# Reading a nanobody interface on a DUF3168 domain-containing protein

The starting design is a 126-residue nanobody set against two helices and a loop of its target, a DUF3168 domain-containing protein from Coriobacteriales. All structures and changes in binding here come from calculation, not experiment.

Target: MDAERACVDYLNACCVGAPAYYDVPDPRPSTLVVVERTGGGAGEGPTSRPVLDIQCWAGSRRDAALLAQSVGDALADMPGAVENVAHASVASTFRDRDLESGSPRYHLVCELYANE

Starting nanobody: QVQLVESGGGLVQAGDSLRLSCAASGRTFSIYAVAWFRQAPGKEREFVAAIHWLFGTPYYADSVRGRFTISKDNAKNTVNLRMNSLKSEDTAIYYCAARLYRRRFRAEEEESYDYWGQGTQVTVSS

Modelled complex:
């Protein structure tokens, strides 16, 4: 929870091109960033290593790719900008298409190293 | 290089609406974001609103959310700030600012912006 909120608040401060959410609004915007925690223990001592899936949705493959580039650059700057984040890296990037809507999206799998 | 010229300021009464414009010229295709800041007499300059140049996504300070609307006119390379329900505390010089580079950018931080206009005065009387 804390890692998702911290990432969402940070991305929204960076003007990356779309609003970021961990709770997606209904109706879903056509252009948005979704942050979901997919791994990493929160309770292993004073530090944790959350893994986030950061989905960049847009109306076209090109716009989704441009959004993902901006989000990735913002994530790389996170350790210098967000208190208690010592490291952030994009471990992998991949593209899919939402089967229900057909909308293109890019995923950035981001590892954080957080002190709390 | 980018040049920014603000217009639309003036004297209005509380409760009125006003529209500011920021005309961008020069290498406008390189713009990443445009923002409005304001400075009241004796106060520090504060963030008002920003807009992402490509996507048109708006961002607002809490003090103006719901009253102000930032928008972009792509045909004219102009960013507009529509200010509704004006209050005396909205009295300030309003500045337009532009950012050209997406790295190390925080929309609310004036240090993030590369180019600034000369400002336009808005005065709200009661």
């Amino acid at each position: 929870m804390d890692a998702e909120r911290a990432c969402v608040d940070y991305l929204n401060a960076c003007c990356v091109g779309a609003p970021a959410y961990y709770d997606v609004p209904d109706p879903r915007p056509s252009t948005l960033v979704v942050v979901e925690r997919t791994g990493g223990g929160a309770g292993e001592g004073p530090t944790s290593r959350p893994v986030l899936d950061i989905q960049c949705w847009a109306g076209s493959r090109r716009d989704a790719a441009l959004l993902a580039q901006s989000v990735g650059d913002a994530l790389a700057d996170m350790p210098g900008a967000v208190e208690n984040v010592a490291h952030a890296s994009v471990a992998s990037t991949f593209r899919d298409r939402d089967l229900e809507s057909g909308s293109p999206r890019y995923h950035l799998v981001c590892e954080l190293y957080a002190n709390e | 290089q980018v040049q920014l010229v603000e217009s639309g300021g003036g004297l209005v009464q509380a409760g009125d609406s006003l529209r500011l414009s920021c005309a961008a010229s020069g290498r406008t295709f390189s713009i990443y974001a445009v923002a409005w800041f304001r400075q009241a007499p004796g106060k520090e300059r504060e963030f008002v609103a920003a807009i992402h140049w490509l996507f048109g996504t708006p961002y607002y300070a809490d003090s103006v959310r719901g009253r102000f609307t930032i928008s972009k006119d792509n045909a004219k390379n102009t960013v507009n700030l529509r200010m509704n329900s004006l209050k005396s505390e909205d009295t300030a010089i309003y500045y337009c600012a532009a950012r050209l580079y997406r790295r190390r950018f925080r929309a609310e931080e004036e240090e993030s912006y590369d180019y600034w206009g000369q400002g336009t005065q808005v005065t709200v009387s009661s």

Numbering is sequential along each chain, rather than following an antibody scheme. The nanobody's CDR1 and CDR2 meet the target loop from Cys15 to Ala18. CDR3 lies across the helices, where Arg102 and Arg103 form salt bridges with target Asp73 and Asp77.

Every swap is in the nanobody. Each design is built on, and compared with, the best so far, called the template.

## 1. Phe55→Met + Tyr59→His

In CDR2, Phe55 rests on target Gly17, Thr31 and Asp63, and Tyr59 on target Asn12 and Cys15.

The design comes out behind in the prediction. Met55 reaches target Gly17 and Leu67, while His59 only grazes Asn12. Losing two broad rings may thin the packing.

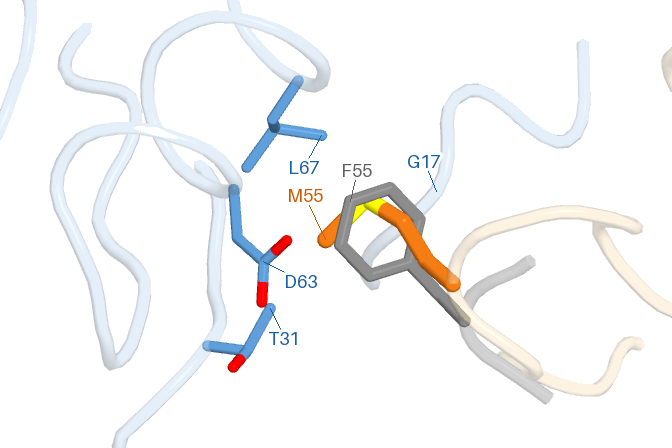
Phe55→Met with target Gly17, Thr31, Asp63 and Leu67, showing the old side chain in gray, the new in orange and the target in blue. Here and below, any dashes link polar atoms that lie close in one sampled model; only those that persist from model to model count as bonds in the text.

## 2. Tyr59→His + Ala107→Ser

Tyr59 lies against target Asn12 and Cys15, and CDR3's Ala107 shares a backbone hydrogen bond with target Ala13.

The calculation disfavors this pair and finds no reliable pose. Serine could make the same backbone bond, so the cause is unclear.

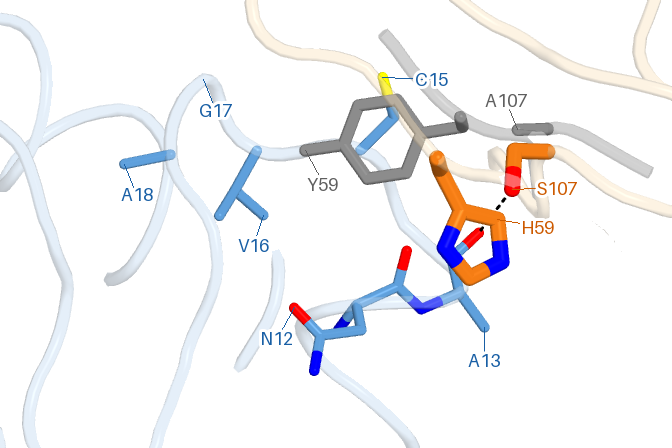
Tyr59→His + Ala107→Ser near target Asn12, Ala13 and Cys15.

## 3. Tyr101→Arg + Arg106→Leu

In CDR3, Tyr101 has no consistent partner. Arg106 leans on target Tyr10 and hydrogen-bonds to the backbone of target Ala81.

These swaps are predicted to stabilize the complex, and this becomes the template. Leu106 nestles among target Tyr10, Ala13 and Ala81, while Arg101 brushes target Gln69. Phe105 gains packing on target Asp73 and Ala74, though Arg102 and Arg103 lose some of theirs. Leucine plausibly suits that nonpolar patch, but neither swap can be credited alone.

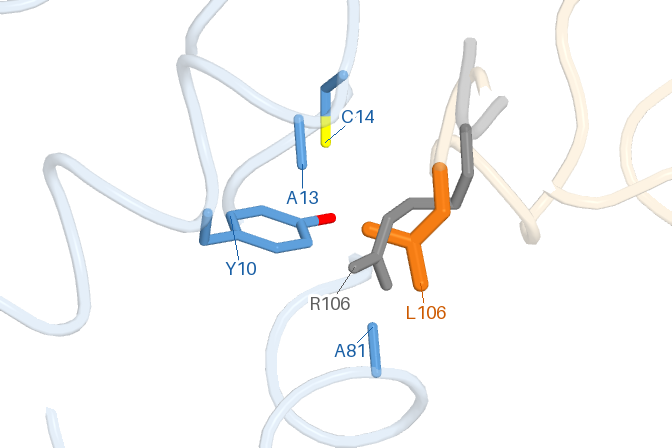
Arg106→Leu with target Tyr10, Ala13, Cys14 and Ala81.

## 4. Tyr59→Glu + Arg103→Tyr

In this template, Tyr59 only skims target Asn12, and Arg103 skims target Asp77.

The design falls far behind in the prediction, with no dependable pose. Such light contacts explain little, although adding an acid and removing a base could hurt against an acidic target.

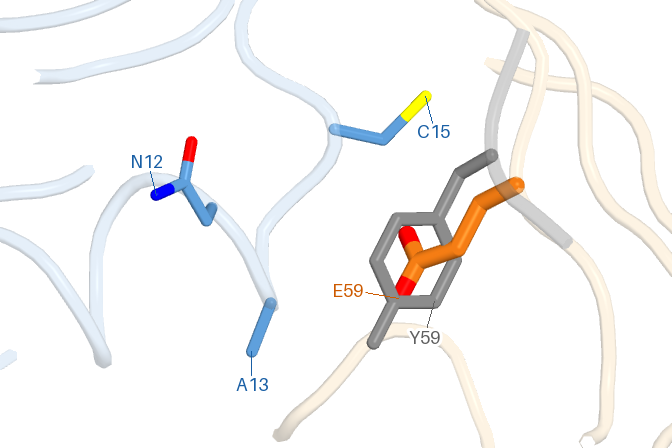
Tyr59→Glu near target Asn12, Ala13 and Cys15.

## 5. His52→Glu + Phe55→Leu

CDR2's His52 covers target Cys15, Val16 and Gly17 and hydrogen-bonds to the Val16 backbone. Phe55 now spans target Gly17, Asp63, Leu66 and Leu67.

The calculation strongly disfavors the pair and cannot place the nanobody with confidence. Glutamate probably cannot reproduce histidine's fit against the loop, and leucine offers less surface than phenylalanine.

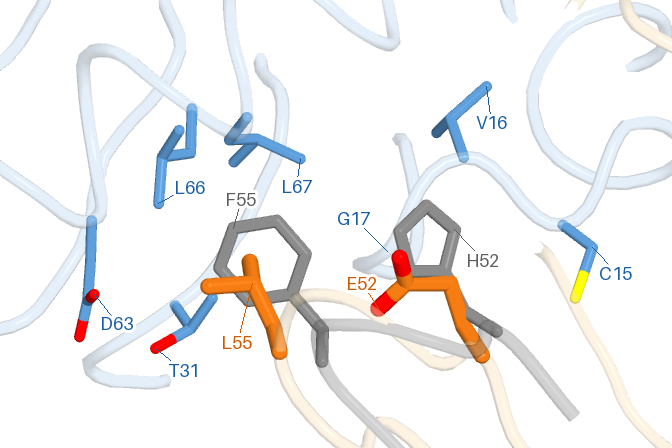
His52→Glu + Phe55→Leu with target Cys15 to Gly17, Asp63, Leu66 and Leu67.

## 6. Tyr59→Val + Arg99→Leu

Tyr59 makes glancing contact with target Asn12, as does CDR3's Arg99 with target Cys15.

The swaps are predicted to destabilize the complex greatly, and no trustworthy pose emerges. The old contacts do not account for so large a loss.

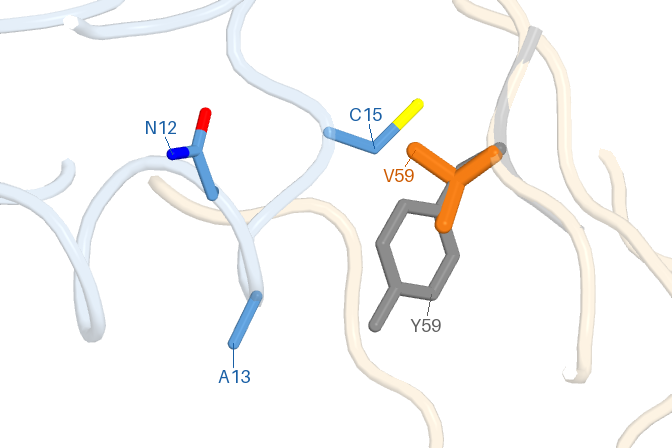
Tyr59→Val, overlaid on the template's pose, near target Asn12, Ala13 and Cys15.

## 7. Arg103→Ala + Ala107→Leu

Arg103 sits at the edge of target Asp77, and Ala107 makes its backbone bond to target Ala13.

This design comes out far behind in the prediction. Ala103 still grazes Asp77, and Leu107 keeps the bond while adding contact with target Ala13, Cys14 and Cys15. More contact is not necessarily a better fit: leucine may crowd the close approach of the backbones, or the lost positive charge may matter.

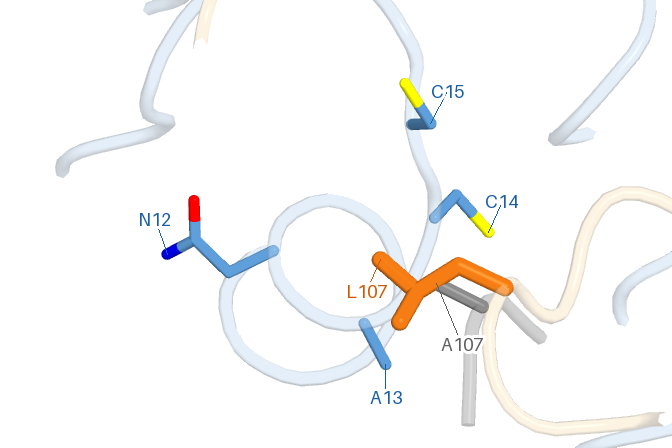
Ala107→Leu against target Asn12 to Cys15.

## 8. Ala50→Leu + Ile51→Val

At the start of CDR2, Ala50 has no regular target contact and Ile51 just reaches target Cys15.

The pair is heavily disfavored by the calculation. Leu50 now presses on Cys15, and Val51 loses touch with the target. Changes here might disturb the footing of CDR2, but the contacts do not settle it.

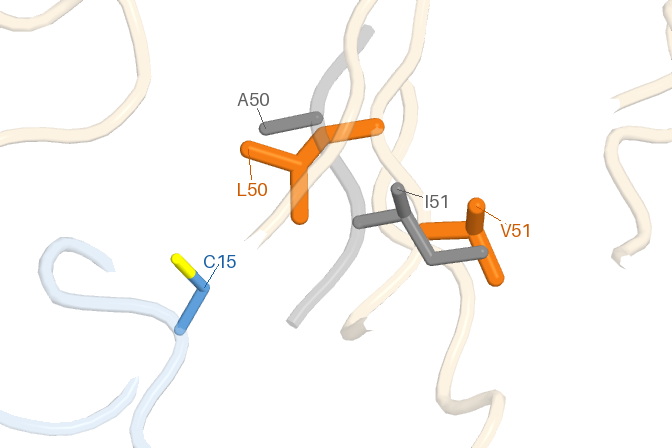
Ala50→Leu + Ile51→Val beside target Cys15.

## 9. Phe105→Trp + Leu106→Phe

Phe105 sits among target Cys14, Asp73, Ala74 and Asp77, and Leu106 among target Tyr10, Ala13 and Ala81.

The prediction puts this design far behind. Phe106 keeps leucine's partners and adds Cys14, but Trp105 retains only faint contact with Cys14 and Asp77. Two enlarged neighbors may be too much for the space between the helices.

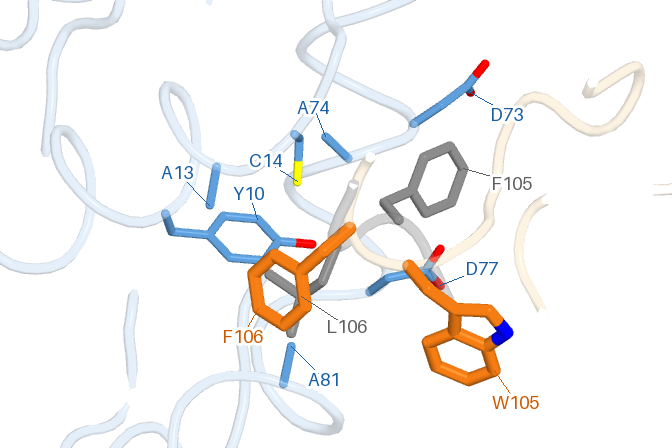
Phe105→Trp + Leu106→Phe with target Tyr10, Ala13, Cys14, Asp73, Ala74, Asp77 and Ala81.

## 10. Tyr32→Asp + Thr57→Ser

CDR1's Tyr32 hydrogen-bonds to target Ser70 in this template. CDR2's Thr57 rests on target Gly17 and bonds to its backbone.

The calculation favors the design, which takes over as the template. Ser57 preserves both Gly17 contacts, while Asp32 hardly reaches Ser70. Elsewhere, Arg99 gains a hydrogen bond to the backbone of target Cys15, and Arg104 trades a backbone bond to target Asp77 for a salt bridge. The smaller side chains may let the loops settle better, though their contributions cannot be separated.

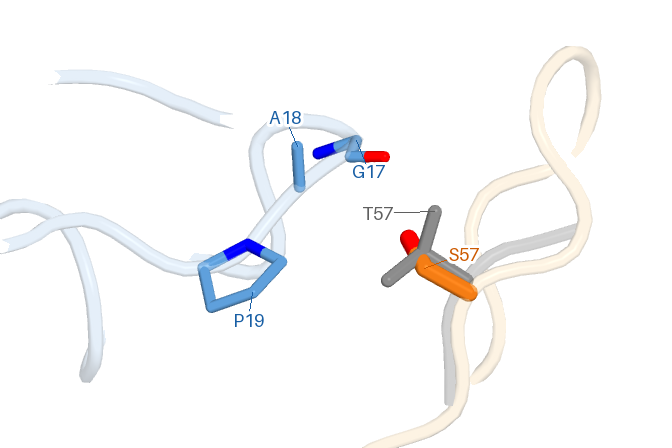
Thr57→Ser with target Gly17, Ala18 and Pro19.

## 11. Arg103→Tyr + Leu106→Phe

Arg103 lightly touches target Asp77, and Leu106 occupies the patch of target Tyr10, Ala13 and Ala81.

Marked destabilization of the complex is predicted. Phe106 keeps the same partners. Tyr103 lies on target Cys14, Asp73 and Ala74 and hydrogen-bonds to target Tyr10, Ser70 and Asp77. However, Phe105 loses Cys14 and Asp73, and Arg104 loses its salt bridge, suggesting that tyrosine gains its contacts by displacing useful neighbors.

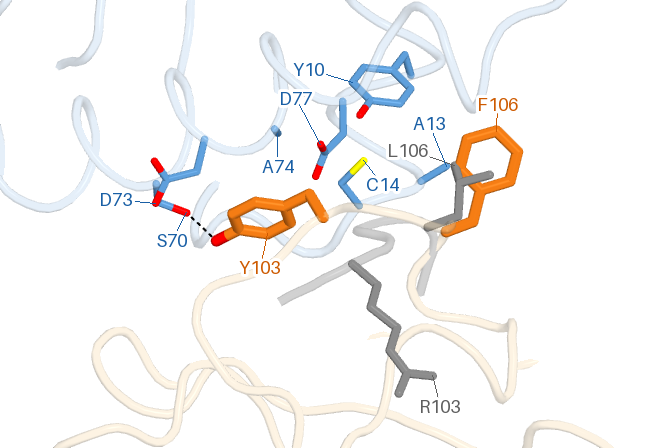
Arg103→Tyr + Leu106→Phe with target Tyr10, Ala13, Cys14, Ser70, Asp73, Ala74 and Asp77.

## 12. Phe105→Asp + Leu106→Arg

Phe105 contacts target Cys14, Asp73, Ala74 and Asp77, also bonding to Asp77 through its backbone. Leu106 meets target Tyr10, Ala13 and Ala81.

The calculation sharply disfavors this design. Arg106 keeps the patch and regains its bond to Ala81, but Asp105 makes only marginal contacts. The salt bridges from Arg101 to target Asp73 and from Arg104 to target Asp77 both disappear. Replacing a well-packed ring with an acid beside two target acids is the likely problem.

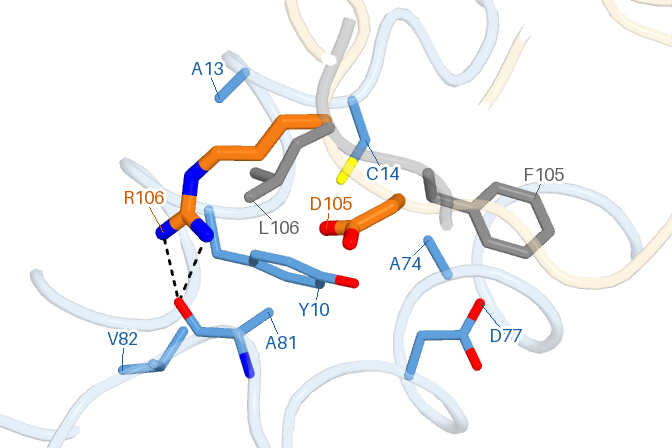
Phe105→Asp + Leu106→Arg with target Tyr10, Ala13, Cys14, Ala74, Asp77 and Ala81.

## 13. Tyr59→Lys + Arg104→Lys

Tyr59 now rests on target Cys15 and bonds to the backbone of target Ala18. Arg104 pairs with target Asp77 and bonds to the backbone of target Gly80.

The design ends up far behind in the prediction, without a credible pose. Lysine keeps the charge at 104 but may struggle to bridge two partners as arginine does, and at 59 it gives up the ring.

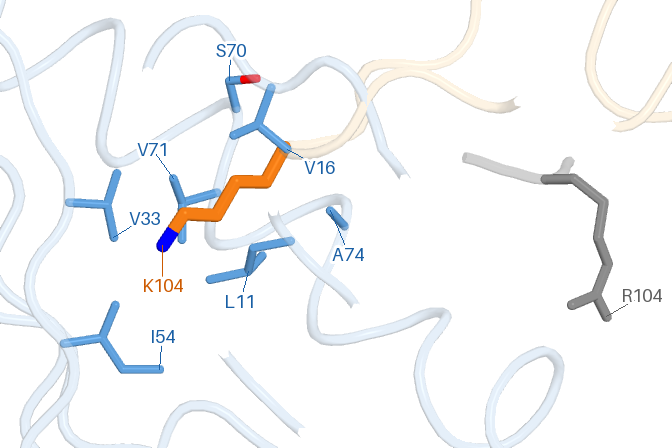
Arg104→Lys, overlaid on the template's pose, with target residues including Ser70, Val71 and Ala74.

## 14. Ala33→Val + Arg104→Thr

CDR1's Ala33 grazes target Cys15, while Arg104 links target Asp77 and Gly80.

The pair is predicted to destabilize the complex. Val33 packs against Cys15, but short, neutral Thr104 scarcely reaches Asp77. Tyr59 shifts from Cys15 to target Asn12, and Ser57 and Arg99 lose their bonds to the target loop. Both the missing salt bridge and crowding around Cys15 could contribute.

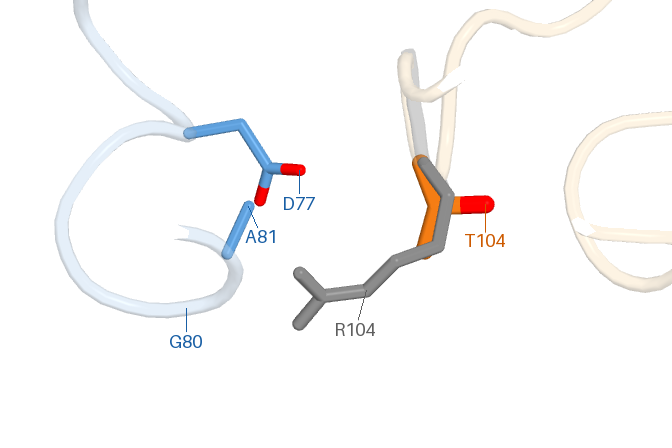
Arg104→Thr with target Asp77, Gly80 and Ala81.

## 15. His52→Tyr + Ala107→Phe

His52 fits along target Cys15 to Gly17, bonding to the Val16 backbone, and Ala107 pairs with the backbone of target Ala13.

The calculation strongly disfavors these swaps and yields no convincing pose. Both add bulk close to the target's backbone, where there is probably little room.

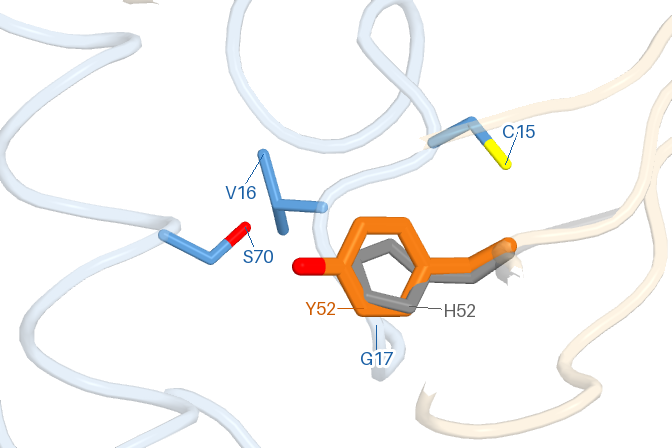
His52→Tyr, overlaid on the template's pose, with target Cys15, Val16, Gly17 and Ser70.

## What the predictions favor against this target

Design 10 is the best overall, carrying Tyr32→Asp + Thr57→Ser + Tyr101→Arg + Arg106→Leu. It comes out far ahead of the start in the prediction, with a confidently modelled interface.

Final nanobody: QVQLVESGGGLVQAGDSLRLSCAASGRTFSIDAVAWFRQAPGKEREFVAAIHWLFGSPYYADSVRGRFTISKDNAKNTVNLRMNSLKSEDTAIYYCAARLRRRRFLAEEEESYDYWGQGTQVTVSS

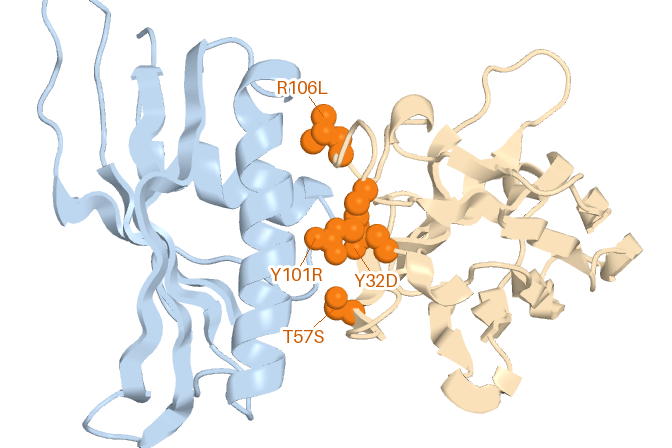
The final complex, with the target in pale blue, the nanobody in pale orange and the side chains changed from the start as orange spheres.

All swaps came in pairs, so preferences at single positions are inferences. On the target's helices, the predictions favor Phe105 against Cys14 and Ala74, and medium-sized, nonpolar Leu106 on the patch of Tyr10, Ala13 and Ala81. Arginines at 101 and 104 complement target Asp73 and Asp77, while small Ala107 pairs with the backbone of target Ala13.

Along the target's loop, the favored design bonds to the backbone through His52, Ser57, Tyr59 and Arg99. Leu54 and Phe55 add nonpolar cover around target Leu66 and Leu67.

The predictions argue against extra bulk at nanobody positions 33, 50, 52 and 105 to 107, an acid at 105, and replacing Tyr59, Arg103 or Arg104. They favor keeping this arrangement intact over adding contacts that unseat a neighbor.